# Shaping a minibinder against a bacterial Cu-Zn superoxide dismutase

An arginine stands out among the prolines, aspartates and small polar residues of this site, a patch made mostly of loops on a bacterial Cu-Zn family superoxide dismutase. All structures and binding effects described here are computed, not measured.

Target sequence: MKRISFVAVAAVLGLGACGPAPETGPVPPRAFTAPLYNAQGAQVGSVTLTYVGDSTRVAVQGTSLPAGTHGTHLHTTGRCDAPDFTTAGPHLNPAMRQHGPRNPAGPHLGDMPNMTVSAGGTGQVSATILARGVPGAGPLFDADGTSLVVHASADDLVTDPSGNSGARIACAVLAAPAAQARAAGTAAPRDAR

Starting binder: QFFFFYFIYYYFERRFLRRLQRRYEAMMRRFEARYRKLRANSSSRDLDNFFEYIYQALYYGKLALRAMEEELRRRFRRLP

Co-folded model of the target and the binder:
């Protein structure tokens, strides 16, 4: 299992202005919630992972995002360095397919439906990821970790490599990289093989 | 001795694979920096698409080298 800073992630359940959530130790989560941050470092939502058999359900709850339709994807690396989030890496795509659930040569493992955000700044999206069924990727929590990224524009669901979804405007660390987790004193991620 | 030869072979092969991985990481960091500089001067969907395509190639190239190093370690641990 990829390692993340569960302490920093768990803090999002609080009040948005609160300090970090308490560390709960090694977590065999049936569910896990991570904060979603914008380029200014403000929390604009949360991401919940739920483990269901051989799959992982990913649910995004936006609370303070720009109105409109936004592409949303899993990325290969559990880093969310503002302001452009390039450190999150590319789309999660261990099978080396093309982007898009409507692309005959797709999808990426990390592809998700669009999130529609209301004028009040709220929206949600979910998808089920077949993490164990992807050769070469292993679990979502490999040594590089995993992140979720919200894009500025809608994903057209077909155009490689990103569905023309534009810049990265929000990011959540779902699992920190193993080296960073060891430096922070976090236990190594559980191996899901 | 027999075990000494296997240790030296393993050591040099592992160092070579690690060196290649570091070169890929350096290329990724340089590519990130260049993209960031270009993006600051203009906003373009074509630039964002080109970045994502090349970055994916670099990342998964590095991951393949990591997998080769891990396989080398597994084989060495199985030797008597």
């Amino acid at each position: 299992m990829k390692r993340i800073s569960f302490v920093a992630v768990a803090a999002v359940l609080g009040l948005g202005a609160c300090g970090p959530a308490p560390e709960t130790g090694p977590v065999p989560p049936r569910a896990f919630t991570a904060p979603l941050y914008n380029a200014q470092g403000a929390q604009v939502g949360s991401v919940t992972l739920t483990y269901v058999g051989d799959s992982t359900r990913v649910a995004v709850q936006g609370t303070s995002l720009p109105a409109g339709t936004h592409g949303t994807h899993l990325h290969t690396t559990g880093r969310c360095d503002a302001p452009d989030f390039t450190t999150a890496g590319p789309h999660l795509n261990p099978a080396m397919r093309q982007h898009g659930p409507r692309n005959p040569a797709g999808p990426h493992l990390g592809d998700m439906p669009n999130m529609t955000v209301s004028a009040g700044g709220t929206g949600q999206v979910s998808a089920t990821i077949l993490a164990r069924g992807v050769p070469g990727a292993g679990p979502l929590f490999d040594a590089d970790g995993t992140s979720l990224v919200v894009h500025a524009s809608a994903d057209d669901l077909v155009t490689d490599p990103s569905g023309n979804s534009g810049a990265r405007i929000a990011c959540a660390v779902l699992a920190a990289p193993a080296a960073q987790a060891r430096a922070a004193g976090t236990a190594a991620p559980r191996d899901a093989r | 001795q027999f075990f000494f030869f296997y240790f030296i072979y393993y050591y040099f092969e592992r160092r070579f694979l690690r060196r290649l991985q570091r070169r890929y990481e350096a290329m990724m960091r340089r590519f990130e920096a260049r993209y960031r500089k270009l993006r600051a001067n203009s906003s373009s969907r074509d630039l964002d698409n080109f970045f994502e395509y090349i970055y994916q190639a670099l990342y998964y190239g590095k991951l393949a080298l990591r997998a080769m190093e891990e396989e080398l370690r597994r084989r060495f641990r199985r030797l008597p």

The binder starts with its second helix lying across the target's Pro90, Pro161 and that arginine, Arg168, while its first helix meets the target's Asp84 and Thr86. Each variant changes the current lead, meaning the best binder so far.

## 1. Glu52Lys

Tighter or looser binding after Glu52Lys?

Result: Much looser, by prediction, so the starting design remains the lead. Glu52, in the binder's second helix, rests against the target's Pro161 and forms a salt bridge with its Arg168. With lysine, no reliable binding pose emerges, plausibly because a positive charge now faces the arginine.

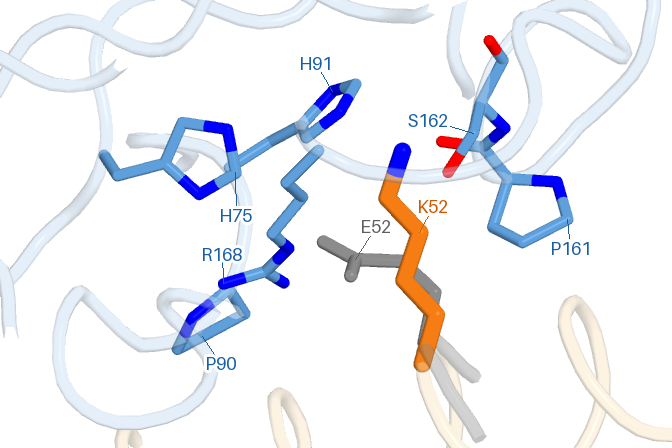
Glu52Lys laid onto the earlier pose, with the old side chain in grey, the new one in orange, and target residues including Pro161 and Arg168 in blue. In every panel, a dashed line is a polar contact in that particular model; the text counts only contacts that most of the models share.

## 2. Arg45Lys

Does Arg45Lys favour or disfavour binding to the target?

Result: It favours binding in the model and is carried forward. Early in the second helix, the binder's Arg45 hydrogen bonds to the target's Ser153 and Asn164 backbone. Lysine loses the serine bond but keeps the backbone bond and settles against Asn164. The binder's Tyr55 also gains a bond to the backbone of target Thr86. A smaller positive group may fit this loop more comfortably.

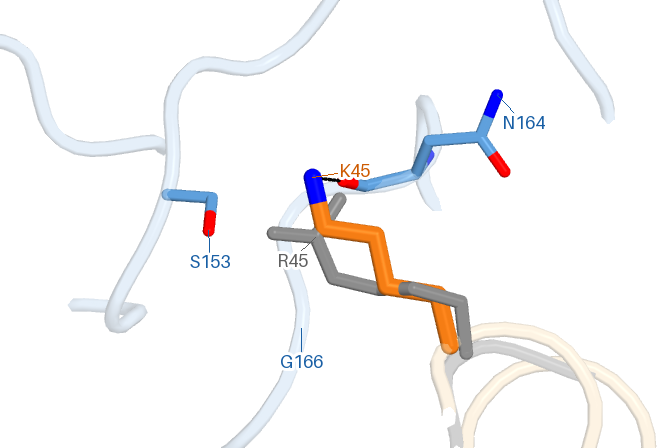
Arg45Lys beside target Ser153, Asn164 and Gly166.

## 3. Tyr59Leu

Would Tyr59Leu strengthen how the binder grips the target?

Result: No, the predicted grip weakens greatly, and the change is dropped. Midway along the second helix, the binder's Tyr59 lies against target Thr76, Pro90 and Asp144 and hydrogen bonds to that aspartate. Leucine leaves the binder without a dependable pose. A branched hydrocarbon may be a poor substitute for a flat, polar ring on this partly polar surface.

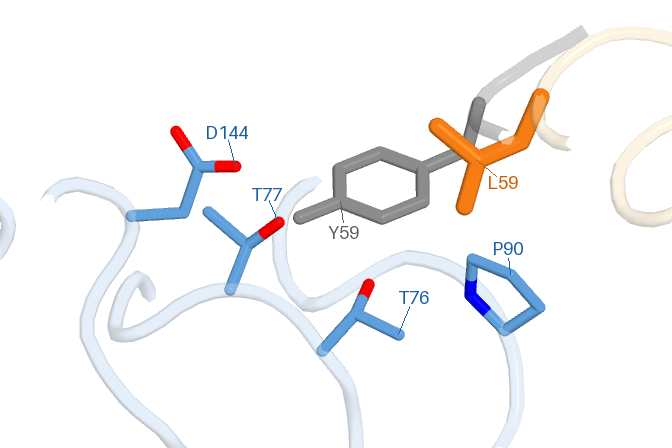
Tyr59Leu with target Thr76, Pro90 and Asp144.

## 4. Tyr59His

Tighter or looser binding after Tyr59His?

Result: Tighter, as computed, so His59 joins Lys45 in the current lead. Histidine keeps the packing against target Thr76, Pro90 and Asp144 without tyrosine's hydrogen bond, suggesting that a polar ring matters more than that bond.

Contacts elsewhere may contribute. Binder Lys45 now bonds to target Ser153, and binder Glu52 reaches target Pro90 and the His91 backbone. Meanwhile, the binder's Phe51 and Tyr55 let go of target Thr86, and Tyr55 also leaves target Gly89.

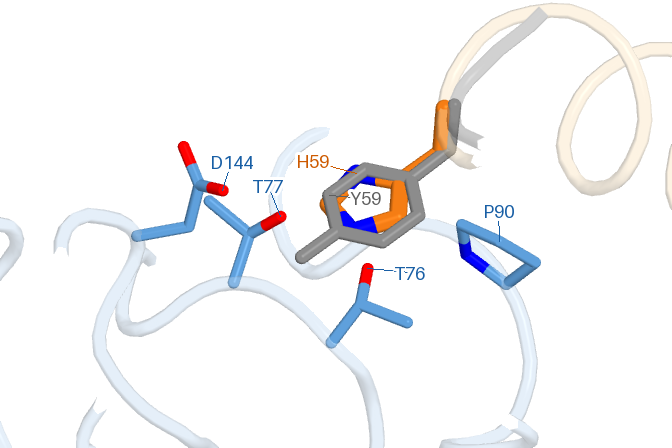
Tyr59His near target Thr76, Pro90 and Asp144, with the old binder laid onto the new pose.

## 5. Phe76Tyr

Does Phe76Tyr favour or disfavour binding?

Result: It is predicted to do neither, and the lead keeps phenylalanine. The pose shifts, but neither ring at this far end of the binder's second helix makes lasting contact with the target, which may be why the added hydroxyl matters so little.

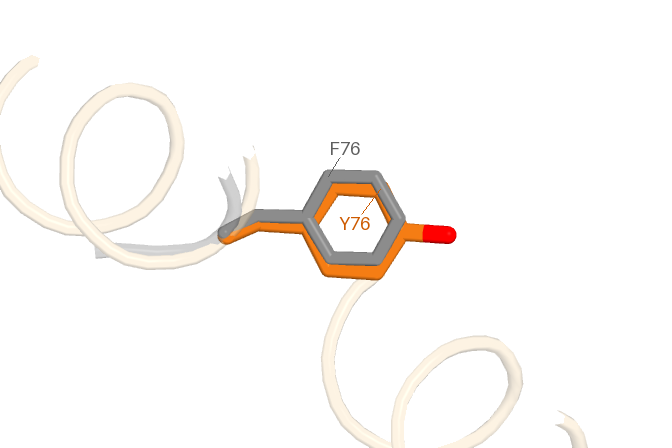
Phe76Tyr, with the old binder laid onto the new pose and no target residue near enough to draw.

## 6. Lys45Leu, Arg66Tyr and Ala67Ile

Would Lys45Leu, Arg66Tyr and Ala67Ile together strengthen the grip?

Result: No, the modelled grip is far weaker, and none is kept. Binder Leu45 still touches target Asn164 but cannot make lysine's hydrogen bonds. Binder Tyr66 gives up arginine's salt bridge to target Asp144, while neighbouring position 67 has no steady contact before or after. Losing polar links at both ends of the site is a likely cause, though the changes cannot be judged separately.

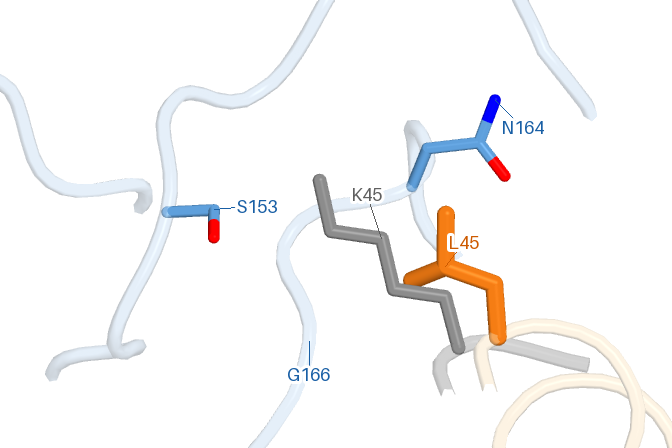
Lys45Leu beside target Ser153, Asn164 and Gly166.

## 7. Asn49Gln

Tighter or looser binding after Asn49Gln?

Result: Looser in the prediction, so asparagine stays. The binder's Asn49, in the second helix, sits against target Pro161 and hydrogen bonds to target Ser162 and Asn164. Glutamine still bonds to the serine but merely touches Asn164. The pose shifts, and binder Gln56 loses its bond to the backbone of target His91. The longer amide seems to overreach this loop.

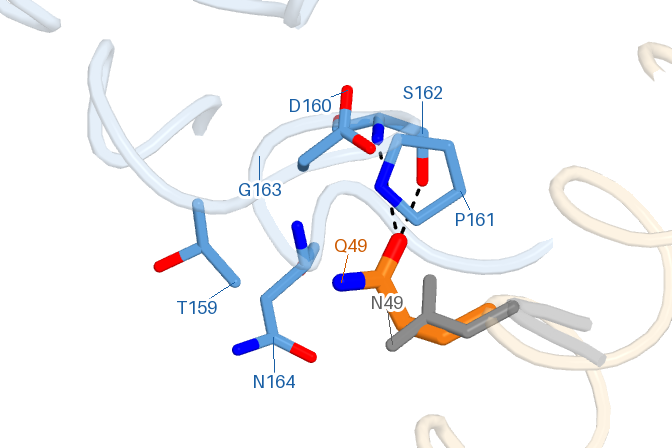
Asn49Gln with the target loop from Thr159 to Asn164.

## 8. Asp48Asn

Is binding favoured or disfavoured by Asp48Asn?

Result: It is strongly disfavoured in the model, and the lead stands. The binder's Asp48, in the second helix, touches target Gly166 and hydrogen bonds to the backbone of target Ala167. Asparagine touches both but loses the bond, perhaps because a neutral amide accepts a backbone NH less readily than a carboxylate does. In the shifted pose, binder Lys45 loses its bond to target Ser153, and a new salt bridge from binder Arg39 to target Asp84 does not compensate.

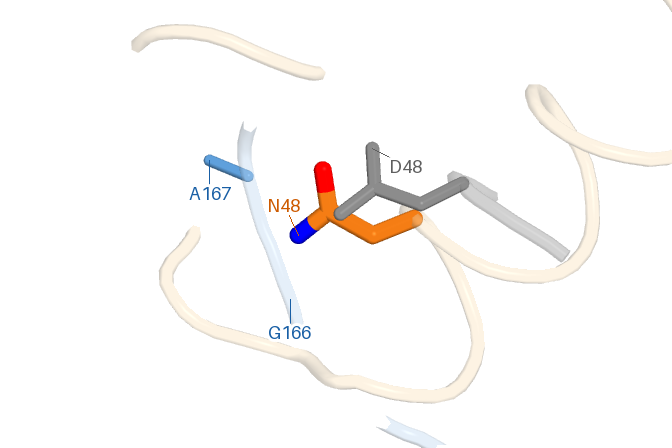
Asp48Asn beside target Gly166 and Ala167.

## 9. Asp48Asn, Lys62Arg and Arg66Leu

Would Asp48Asn with Lys62Arg and Arg66Leu strengthen the binder's hold?

Result: No, the predicted hold is much weaker, and the set is discarded. Binder Asn48 again lacks the bond to target Ala167. Farther along the helix, the binder's Lys62 and Arg66 each form a salt bridge with target Asp144, whereas Arg62 only grazes it and Leu66 loses contact. Since Asp48Asn is very costly alone, the price of these bridges remains uncertain.

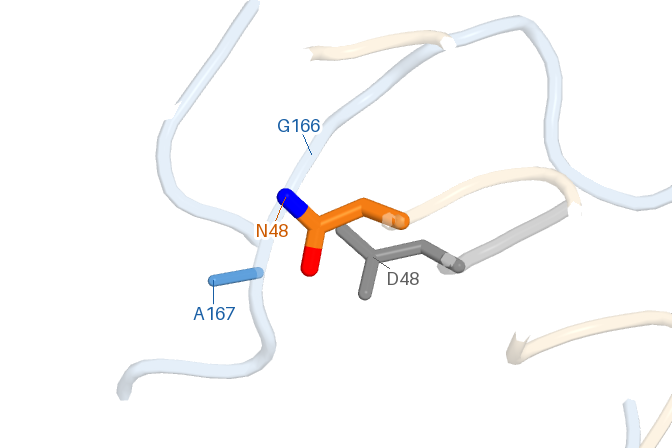
Asp48Asn in this variant, with target Gly166 and Ala167.

## 10. Leu63Tyr

Tighter or looser binding after Leu63Tyr?

Result: Looser, as modelled, so leucine stays. From the second helix, the binder's Leu63 just brushes target Asp142 and Asp144, and tyrosine brushes only Asp142. The binder shifts, its His59 leaving target Asp144 and its Gln56 losing the bond to target His91, although its Phe51 and Tyr55 regain target Thr86. The larger ring may disturb the seating while adding little contact of its own.

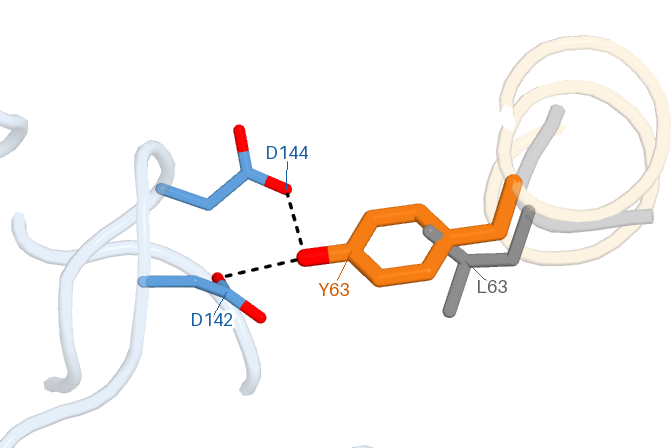
Leu63Tyr near target Asp142 and Asp144.

## 11. Tyr53Ile

Does Tyr53Ile favour or disfavour binding to the target?

Result: It disfavours predicted binding and is not kept. The binder's Tyr53, in the second helix, covers target Asp160 and Pro161 and hydrogen bonds to the aspartate. Isoleucine retains only the proline contact, and the pose shifts. This spot appears to reward tyrosine's reach and polar tip.

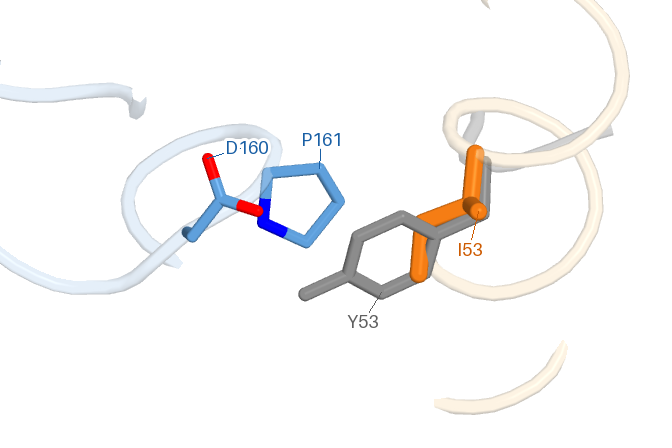
Tyr53Ile beside target Asp160 and Pro161.

## 12. Asn49His

Would Asn49His strengthen how the binder grips the target?

Result: No, it weakens the computed grip, and the lead is unchanged. Histidine only skims the target loop where asparagine bonds to Ser162 and Asn164. As the pose shifts, binder Lys45 and Glu52 lose their bonds to target Ser153 and His91, respectively. Together with Asn49Gln, this suggests a space best suited to a short amide.

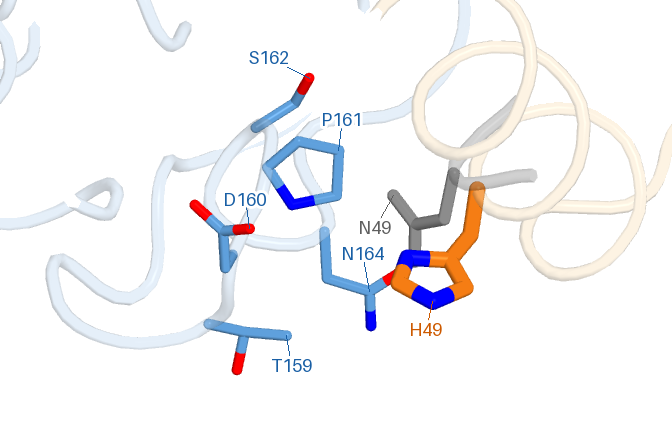
Asn49His with target residues including Pro161, Ser162 and Asn164.

## 13. Asp48Phe, Tyr53Trp and His59Arg

Tighter or looser binding after Asp48Phe, Tyr53Trp and His59Arg?

Result: Far looser, by prediction, and all are dropped. In the current lead, Asp48 bonds to target Ala167, Tyr53 bonds to target Asp160, and His59 nestles against target Thr76, Pro90 and Asp144. Each replacement is larger and may disrupt that fit, but the variant has no trustworthy pose from which to assign blame.

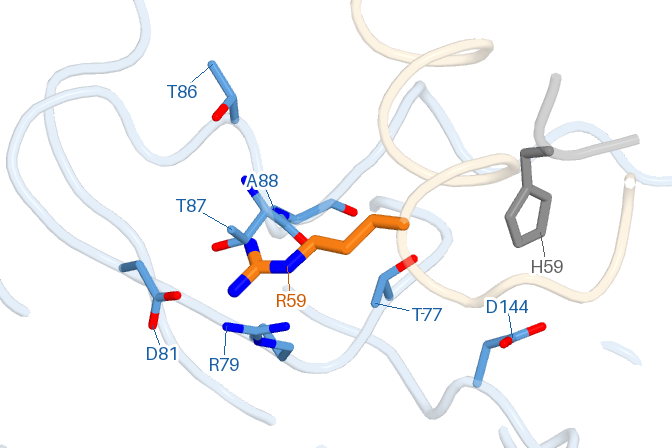
His59Arg laid onto the earlier pose, with target residues including Thr77, Arg79 and Asp144.

## 14. Glu13Gly, Arg36Glu and Asn49Lys

Do Glu13Gly, Arg36Glu and Asn49Lys together favour or disfavour binding?

Result: They strongly disfavour it in the model, so the lead stands. In the binder's first helix, Arg36 forms a salt bridge with target Asp84 and a hydrogen bond with target Thr86. Glutamate loses both and brings a like charge close to Asp84. Binder Lys49 touches target Pro161 but lacks asparagine's bonds. Binder position 13 has no steady contact either way, though glycine could loosen the helix. Any of these may contribute.

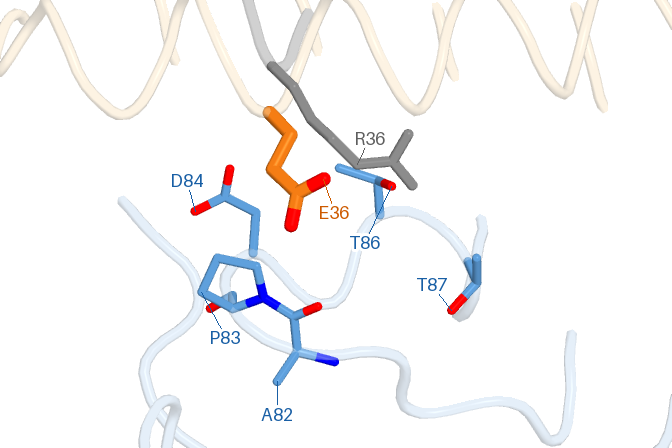
Arg36Glu with target residues including Pro83, Asp84 and Thr86.

## 15. Leu63Phe

Would Leu63Phe strengthen the grip?

Result: No, a weaker grip is predicted, and leucine remains. Like tyrosine, phenylalanine grazes target Asp142 and loses leucine's light touch on target Asp144. The pose shifts, parting binder Tyr53 from target Asp160 and breaking the bond from binder Gln56 to target His91. Both rings fare worse, which points to bulk or shape more than to tyrosine's hydroxyl.

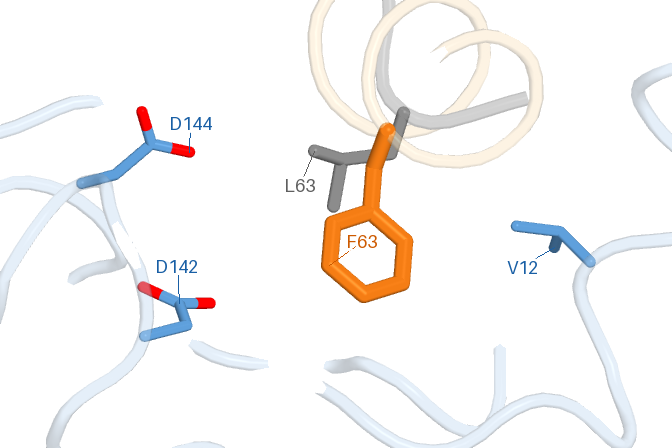
Leu63Phe near target Val12, Asp142 and Asp144.

## 16. Tyr35Thr, Glu52Leu and Arg66Pro

Tighter or looser binding after Tyr35Thr, Glu52Leu and Arg66Pro?

Result: Much looser, as computed, and none is retained. Binder position 35 loses its packing against target Thr86, while positions 52 and 66 lose their salt bridges to target Arg168 and Asp144, respectively. The binder adopts a different pose, with Leu52 on another target patch that includes Pro101, Pro107 and Met112. The lost charge pairs may have helped orient it, and proline may also distort its second helix.

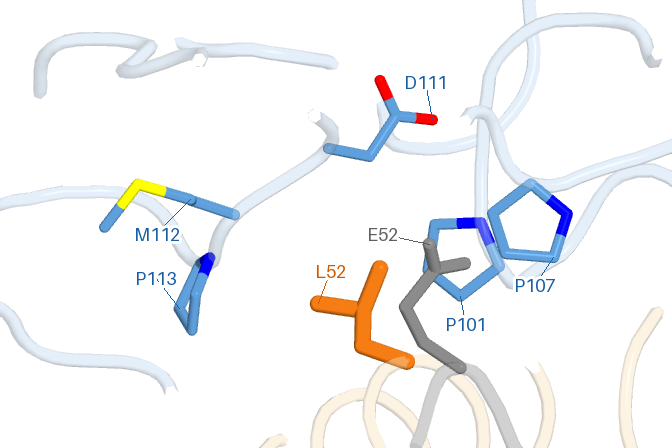
Glu52Leu near target Pro101, Pro107 and Met112, with the old binder laid onto the new pose.

## 17. Lys45Arg, Tyr53Arg and Arg75Leu

Is binding favoured or disfavoured by Lys45Arg, Tyr53Arg and Arg75Leu?

Result: It is disfavoured in the prediction, and the lead is unchanged. Binder Arg53 keeps tyrosine's contact with target Pro161 and gains a salt bridge to target Asp160. However, binder Arg45 loses lysine's hydrogen bonds and scarcely reaches target Asn164, and binder Asp48 loses its bond to target Ala167. Binder position 75 stays out of steady contact. The result fits the earlier preference for Lys45 but leaves the effect of Arg53 unresolved.

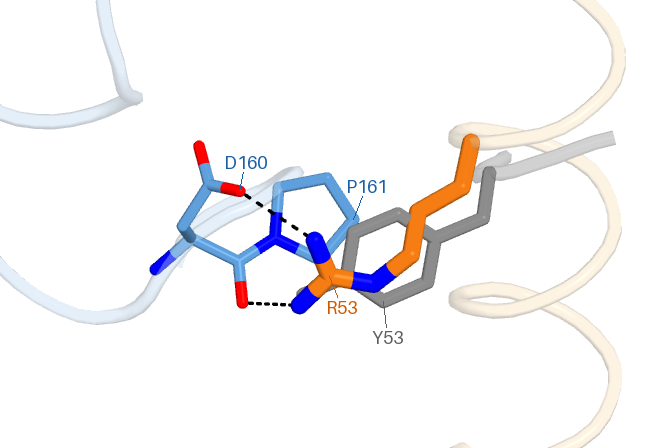
Tyr53Arg beside target Asp160 and Pro161.

## 18. Glu32Ile, Arg39Lys and Tyr55Gln

Would Glu32Ile, Arg39Lys and Tyr55Gln strengthen how the binder grips the target?

Result: Yes, they strengthen predicted binding, and all are carried forward. In the second helix, binder Tyr55 only rests on target Pro90. Glutamine keeps that contact, adds target Gly89, and hydrogen bonds to the target's Arg168 and Thr86 backbone.

In the first helix, binder Ile32 keeps glutamate's contact with target Thr86 but not Thr87, and binder Lys39 loses arginine's faint touch on target Ala167. The pose shifts, returning binder Phe51 to target Thr86. Glutamine's new bonds are a plausible source of the gain, but no variant tests that change alone.

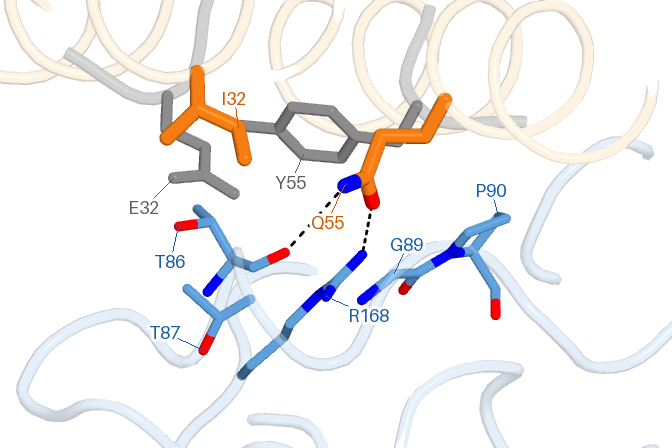
Tyr55Gln and Glu32Ile with target Thr86, Thr87, Gly89, Pro90 and Arg168.

## Which design comes out best?

The best design carries Glu32Ile, Arg39Lys, Arg45Lys, Tyr55Gln and Tyr59His. It is predicted to bind far better than the start, with a confidently modelled interface.

Final binder: QFFFFYFIYYYFERRFLRRLQRRYEAMMRRFIARYRKLKANSSSKDLDNFFEYIQQALHYGKLALRAMEEELRRRFRRLP

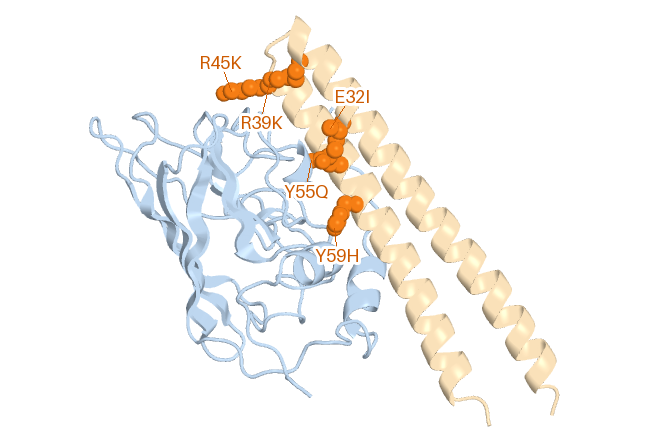
The whole final complex, with the target in pale blue, the binder in pale orange, and side chains that differ from the start as orange spheres.

## What does this target want from a binder?

The predictions favour a helix that lays closely fitting polar side chains along the target's loops. Single changes give the clearest evidence: binder Glu52 opposite target Arg168, a short amide at binder position 49 beside target Ser162, and lysine over arginine at binder position 45. They also favour binder Asp48, although it is not among the final design's main contacts. Polar rings seem to suit the prolines, with binder Tyr53 on target Pro161 and binder His59 on target Pro90.

Combined changes give less certain support to binder Gln55 between target Thr86 and Arg168, binder Ile32 and Tyr35 on target Thr86, binder Arg36 facing target Asp84, and binder Lys62 and Arg66 facing target Asp144. The binder's Phe51, Gln56 and Tyr60 complete the modelled interface but go untested.

On the binder, the predictions argue against reversing paired charges, neutralising Asp48, enlarging Asn49, swapping the rings at 53 or 59 for branched hydrocarbons, and putting a bulky ring at 63.